Interviewer: An aspartate sits among leucine and methionine side chains on a helix of our target, a DUF2383 domain-containing protein.

The target sequence is: MALATQPLYNALIRRSIDLQRLCQLAAQQVVEPGLRVVLLENAAALELFVLDLQMELSARGGRPATTGRWRGPLQRRLASWWARGMPLKDTQWIRLLSRREAVLVRHFEEAMALAPIDTAQCLRRLASRLQAIHLDMGMLAGVPH

The starting 65-residue minibinder is: SLFILHLRRTLQYLEKLVKKSGNKEYLEIYERIKEEYEEIIKNNGSLEEMRELRRKMKAAIRRFQ

Structure prediction before any mutation:
Amino acid sequence: MALATQPLYNALIRRSIDLQRLCQLAAQQVVEPGLRVVLLENAAALELFVLDLQMELSARGGRPATTGRWRGPLQRRLASWWARGMPLKDTQWIRLLSRREAVLVRHFEEAMALAPIDTAQCLRRLASRLQAIHLDMGMLAGVPH
Amino acid sequence: SLFILHLRRTLQYLEKLVKKSGNKEYLEIYERIKEEYEEIIKNNGSLEEMRELRRKMKAAIRRFQ
């Protein structure tokens, strides 16, 4: 039982780490002070979100991942943009984050569909926290809800 | 300012939730938040005042979850 849930949780954990780090990077790069505030708050919330995911897996006897999934490729693509002197504008950061959040929400939904009922209920509670962050980001991006 | 647009959009979303609910108590909460928003915009309120208003808006939205 615990072994069957470890790959499921770790796929989500690694993707959540990637998002948290991207949000932290965006917070460092955006120009508008109000946007920096929001992104730092979201990065902190995502950090706690990752920790809670890791703790849930540990409670089930699994070993949680501690590193992201796409550490090199995304970071290298962003570095390439910086080297060409073409940093992302504030709106481009917000749209990128919103898109990556939507992808992660979809992965949670897929995981809940595959998981046993008790695990799916836990994932649903965590997914609602992610959806709250995504709603807030959508309002920054101007996406209708 | 994208942050001010964020506040306006968040207020509009809260308005939609409140009107859909038909709840008089939530309508009163919304009206107070709207008044605070209008006052902050009128007086060119500080970033800290706007952050606090955003926090209130998010707390109000959470009541519907």

How do they meet?

Designer: Every structure and binding effect here is computed by a predictive model, not measured. That aspartate, target D136, lies near L135, M139 and L140, alongside a second target stretch running from E32 to E41. The binder lays its first and third helices across both.

Interviewer: In the binder's first helix, H6 hydrogen-bonds to target D136 and touches L140. In its third, R54 rests on target V38 and forms salt bridges with E41 and D136. What happens to binding with H6L/R54Y?

Designer: It is predicted to improve greatly. L6 lies against target M139 and L140, while Y54 hydrogen-bonds to D136, though binder S1 and F3 lose hydrogen bonds to target E32. Leucine plausibly suits the greasy patch while tyrosine satisfies the aspartate, but neither can be credited alone. This variant becomes the parent, the design that further mutations build on.

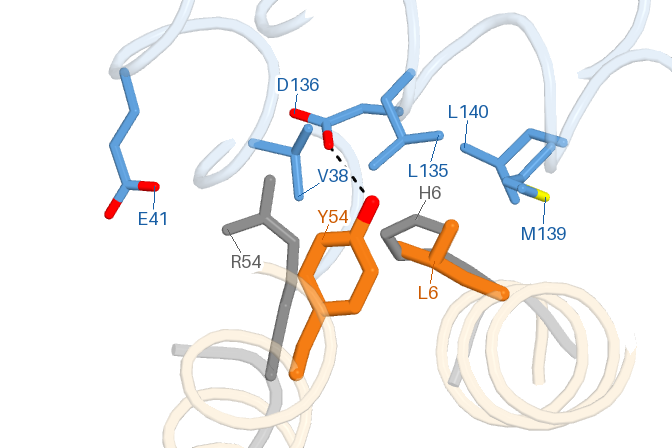
H6L/R54Y near target V38, E41, D136, M139 and L140, with old side chains gray, new ones orange and target residues blue. These views use one predicted model apiece and draw its polar contacts as dashes; a bond that most other predictions lack is treated as absent in the text.

Interviewer: Binder K58, in the third helix, touches target L135 and pairs with D136. Does K58G compromise binding relative to the parent?

Designer: Yes, severely, the prediction says, and the binder can no longer be placed reliably. Glycine removes the charge pairing and may also loosen the helix.

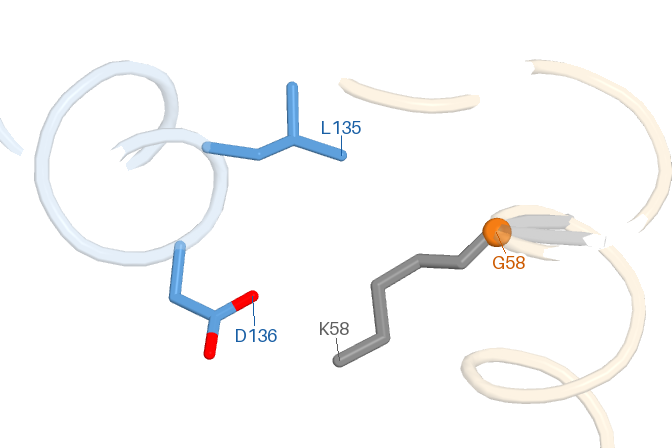
K58G laid onto the parent's pose, beside target L135 and D136.

Interviewer: In the first helix, R9 hydrogen-bonds to the target backbone at M139, L140 and G142, and Y13 leans on M139. Does R9F/Y13I hurt binding?

Designer: Yes, predicted binding suffers badly, and no dependable complex emerges. Phenylalanine cannot make arginine's hydrogen bonds, a likely cost, although Y13I may contribute.

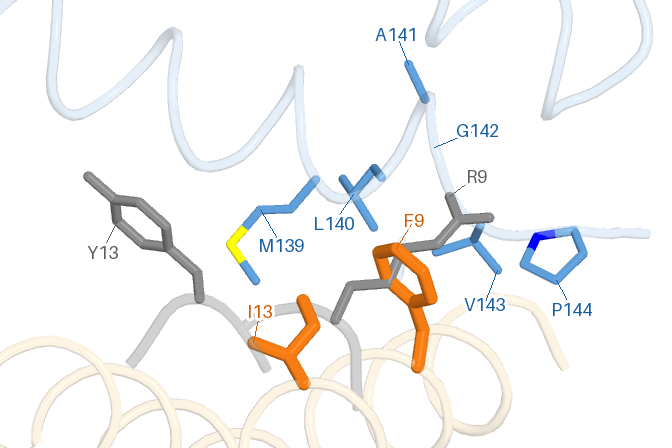
R9F/Y13I beside target residues M139 through P144.

Interviewer: Binder L2 touches target E32 and bonds to it through its backbone, while L47, in the third helix, meets target P33 and G34. What happens with L2Y/L47Y?

Designer: Binding is expected to deteriorate sharply. Y2 reaches target L35, D90, I94 and L140 but loses the backbone bond. Y47 shifts to target V37, which binder R51 stops touching. The bulkier rings may disturb how the helices sit, so touching more residues is no guarantee of improvement.

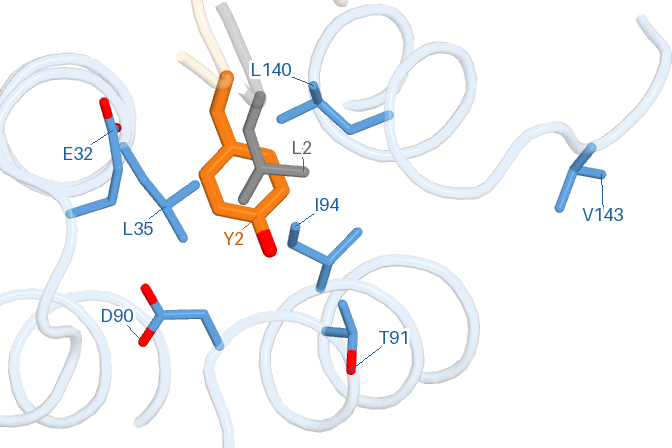
L2Y among target E32, L35, D90, I94 and L140.

Interviewer: Back to binder Y54, hydrogen-bonded to target D136. Does Y54L compromise binding?

Designer: Yes, modelled binding is weaker. L54 only grazes D136, and target L135 trades its contact with binder K58 for one with Y13. Leucine presumably lacks both the reach and the hydroxyl to serve the aspartate, so Y54 stays.

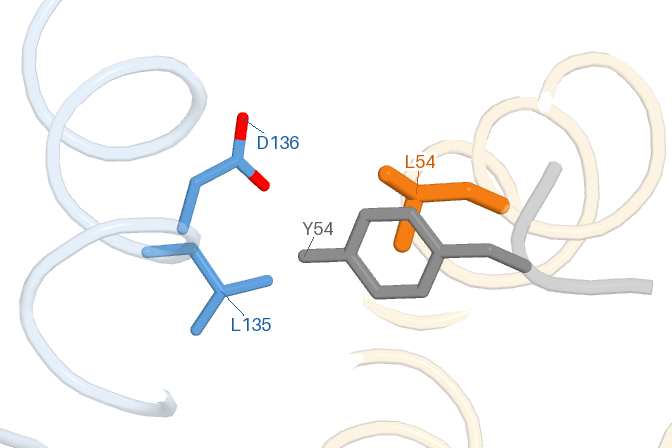
Y54L beside target L135 and D136.

Interviewer: R51, in the third helix, lies on target V37 and forms a salt bridge with E41. Does R51V hurt binding?

Designer: No, it is predicted to help. V51 keeps the V37 contact without the salt bridge. Binder S1 and F3 regain their hydrogen bonds to target E32, and L2 meets target T91. A compact nonpolar side chain may fit V37 better and let the binder settle. The parent now carries H6L/R51V/R54Y.

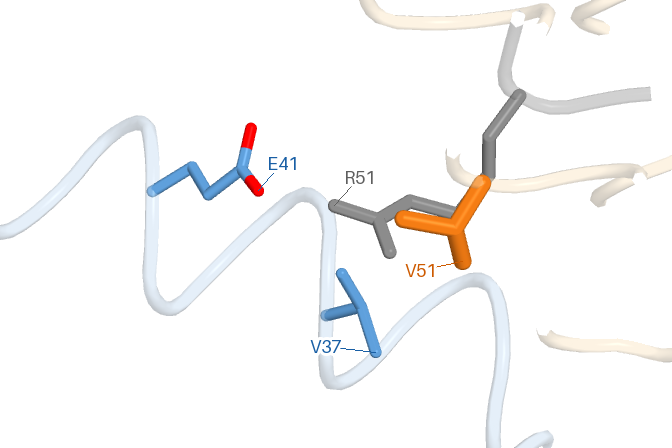
R51V beside target V37 and E41.

Interviewer: F3, early in the first helix, covers target G34 and V38, and its backbone bonds to E32. What happens with F3R?

Designer: Computed binding deteriorates greatly, leaving no trustworthy bound arrangement. Glycine and valine offer a shallow nonpolar surface, which probably suits a flat ring far better than a flexible, charged chain.

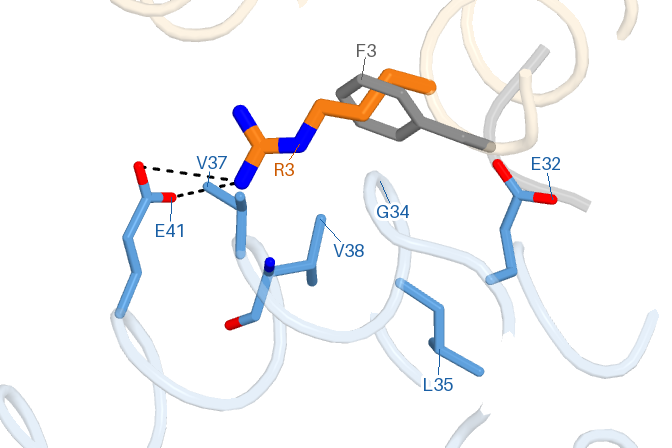
F3R near target E32, G34 and V38.

Interviewer: Binder L2 now touches target E32, D90, T91 and I94, while K56, in the third helix, has no lasting target contact. Does L2F/K56A compromise binding?

Designer: No, it is expected to match the parent. F2 keeps the backbone bond to E32 and adds target L140, and A56 makes no steady contact. There seems to be room for a ring, but with no clear gain, neither mutation is kept.

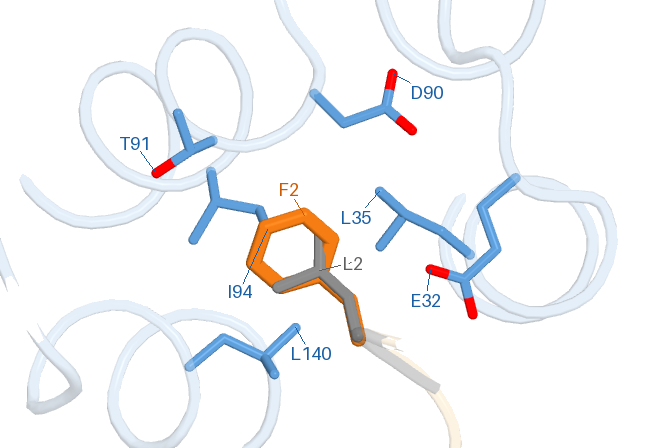
L2F among target E32, D90, T91, I94 and L140.

Interviewer: Binder L6 nestles among target V38, D136, M139 and L140. Does L6Q hurt binding?

Designer: Yes, the predicted loss is large. Q6 hydrogen-bonds to the backbone of D136 and L140, but stays packed against only L140. Binder L2, L5 and I61 also lose contacts with target I94, L140 and L135, respectively. New polar bonds apparently cannot repay the loss of a snug hydrophobic centre.

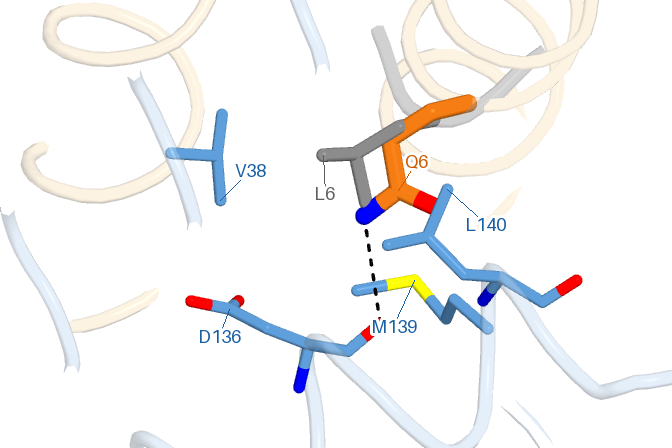
L6Q among target V38, D136, M139 and L140.

Interviewer: The binder's own R32, in its second helix, has no steady partner on the target. What happens with R32K?

Designer: Predicted binding stays level. K32 has no partner either, as seems reasonable for a conservative swap away from the interface. Binder K58 gains a hydrogen bond to the backbone of target A132, without evident benefit, and the parent stands.

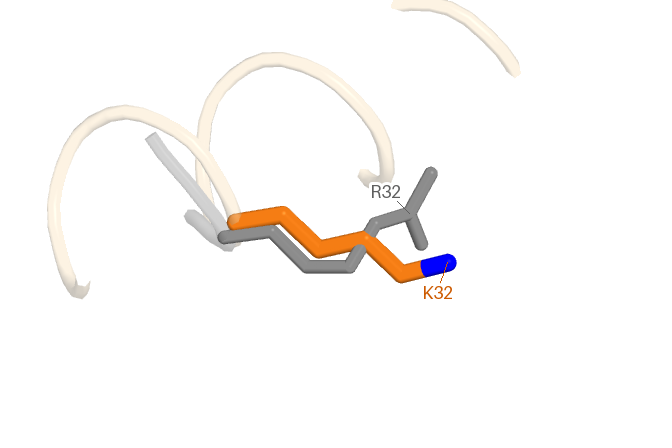
R32K, with no target residue close enough to be drawn.

Interviewer: Returning to binder F3, over target G34 and V38, does F3M compromise binding?

Designer: Yes, it is predicted to weaken it. M3 still covers both residues, but its backbone bond to target E32 is gone, along with the bond from binder S1 and the contact between L2 and target T91. Being nonpolar seems insufficient here; the rigid ring may hold the start of the helix in place.

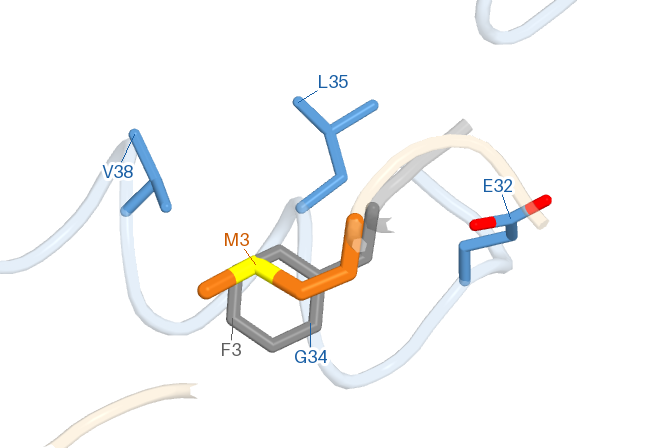
F3M near target E32, G34, L35 and V38.

Interviewer: Binder Y13 rests against target L135 and M139. Does Y13L hurt binding?

Designer: No, modelled binding is essentially unchanged. L13 keeps L135 and lets go of M139, suggesting that a smaller nonpolar contact is enough. The parent retains its tyrosine.

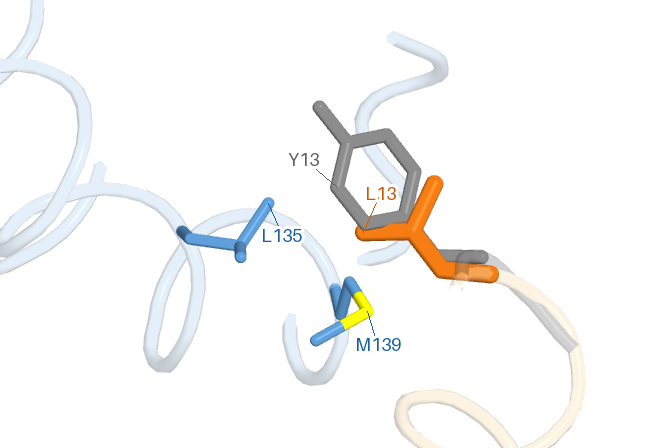
Y13L beside target L135 and M139.

Interviewer: T10, in the first helix, just brushes target M139, and L2 sits by target E32, D90, T91 and I94. What happens with L2F/T10Q?

Designer: Binding is expected to stay level. F2 again reaches target L140, while Q10 lies against M139 and hydrogen-bonds to D136. The contacts don't explain why these additions bring no gain, and the pair is not carried forward.

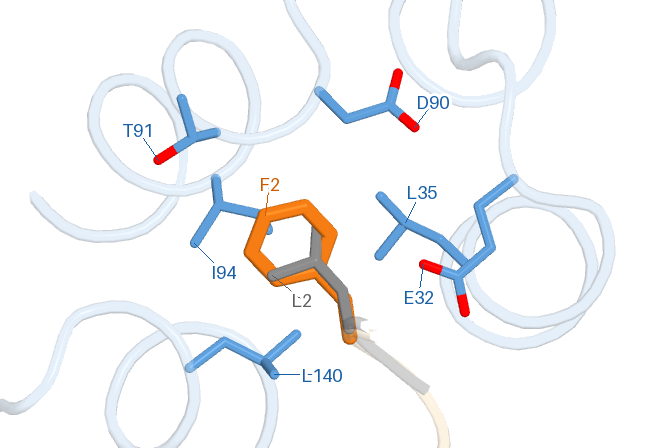
L2F, from L2F/T10Q, near target E32, D90, I94 and L140.

Interviewer: With the same starting contacts at those two positions, does L2I/T10S compromise binding?

Designer: No, its computed binding matches the parent's, so the parent stays. I2 keeps the backbone bond to target E32 and touches L35, I94 and L140, while S10 hardly reaches M139. Position 2 appears to accept several nonpolar shapes.

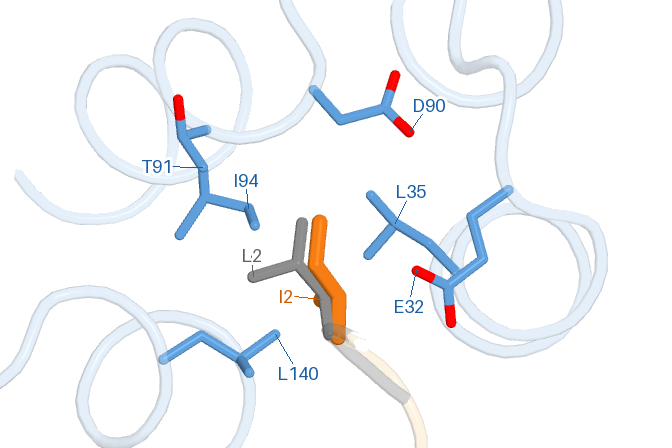
L2I among target E32, L35, I94 and L140.

Interviewer: The binder's I41, in the second helix, makes no steady target contact, and L2 starts as before. Does L2F/I41V hurt binding?

Designer: Yes, predicted binding drops. F2 keeps leucine's contacts and adds target L140, and V41 stays off the target, so the contacts offer no explanation. Since L2F is tolerated in other pairs, I41V may disturb the binder's own packing, but no variant isolates it.

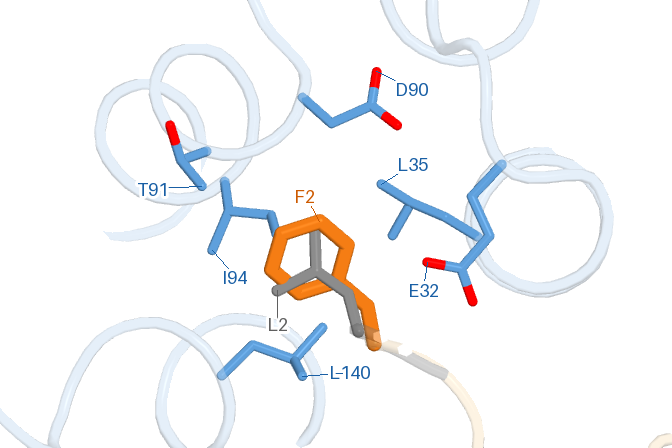
L2F, from L2F/I41V, near target E32, T91, I94 and L140.

Interviewer: In the third helix, L47 touches target P33, and K58 forms its salt bridge with target D136. What happens with L47M/K58N?

Designer: Binding is predicted to deteriorate steeply, and where the binder sits becomes uncertain. Asparagine is shorter than lysine and uncharged. Together with K58G, this points toward the lost salt bridge, though L47M could share the blame.

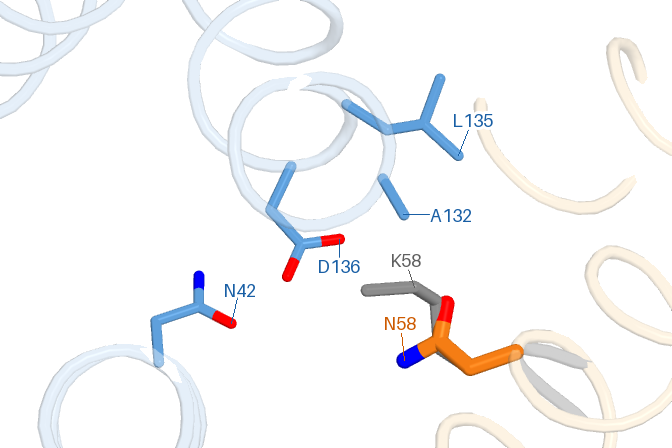
K58N laid onto the parent's pose, near target N42, A132, L135 and D136.

Interviewer: Which design comes out best overall?

Designer: The one carrying H6L/R51V/R54Y, with a confidently modelled interface and far better predicted binding than the start. Its sequence is: SLFILLLRRTLQYLEKLVKKSGNKEYLEIYERIKEEYEEIIKNNGSLEEMVELYRKMKAAIRRFQ

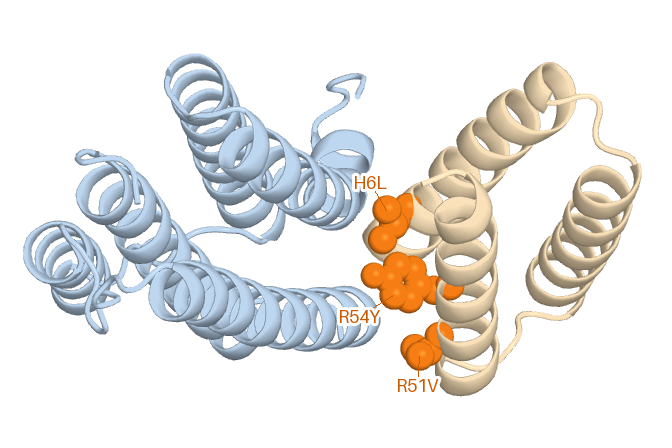
The whole final complex, with the target pale blue, the binder pale orange and the H6L/R51V/R54Y side chains as orange spheres.

Interviewer: So what does this target want from a binder?

Designer: The predictions favor a nonpolar centre with well-placed polar partners around it. On the binder's first helix, that means a phenyl ring at position 3 over target G34 and V38, leucine at 6 against target M139 and L140, and backbone hydrogen bonds to target E32. Arginine at 9 probably matters for gripping the target backbone, though it is only changed in a pair.

On the third helix, they favor compact valine at 51 against target V37, with tyrosine at 54 and lysine at 58 offering target D136 a hydrogen bond and a positive charge. Binder positions 2, 10, 13, 32 and 56 look more forgiving. The predictions argue against a charged or flexible side chain at 3, a polar one at 6, paired tyrosines at 2 and 47, and taking away either of those partners of D136.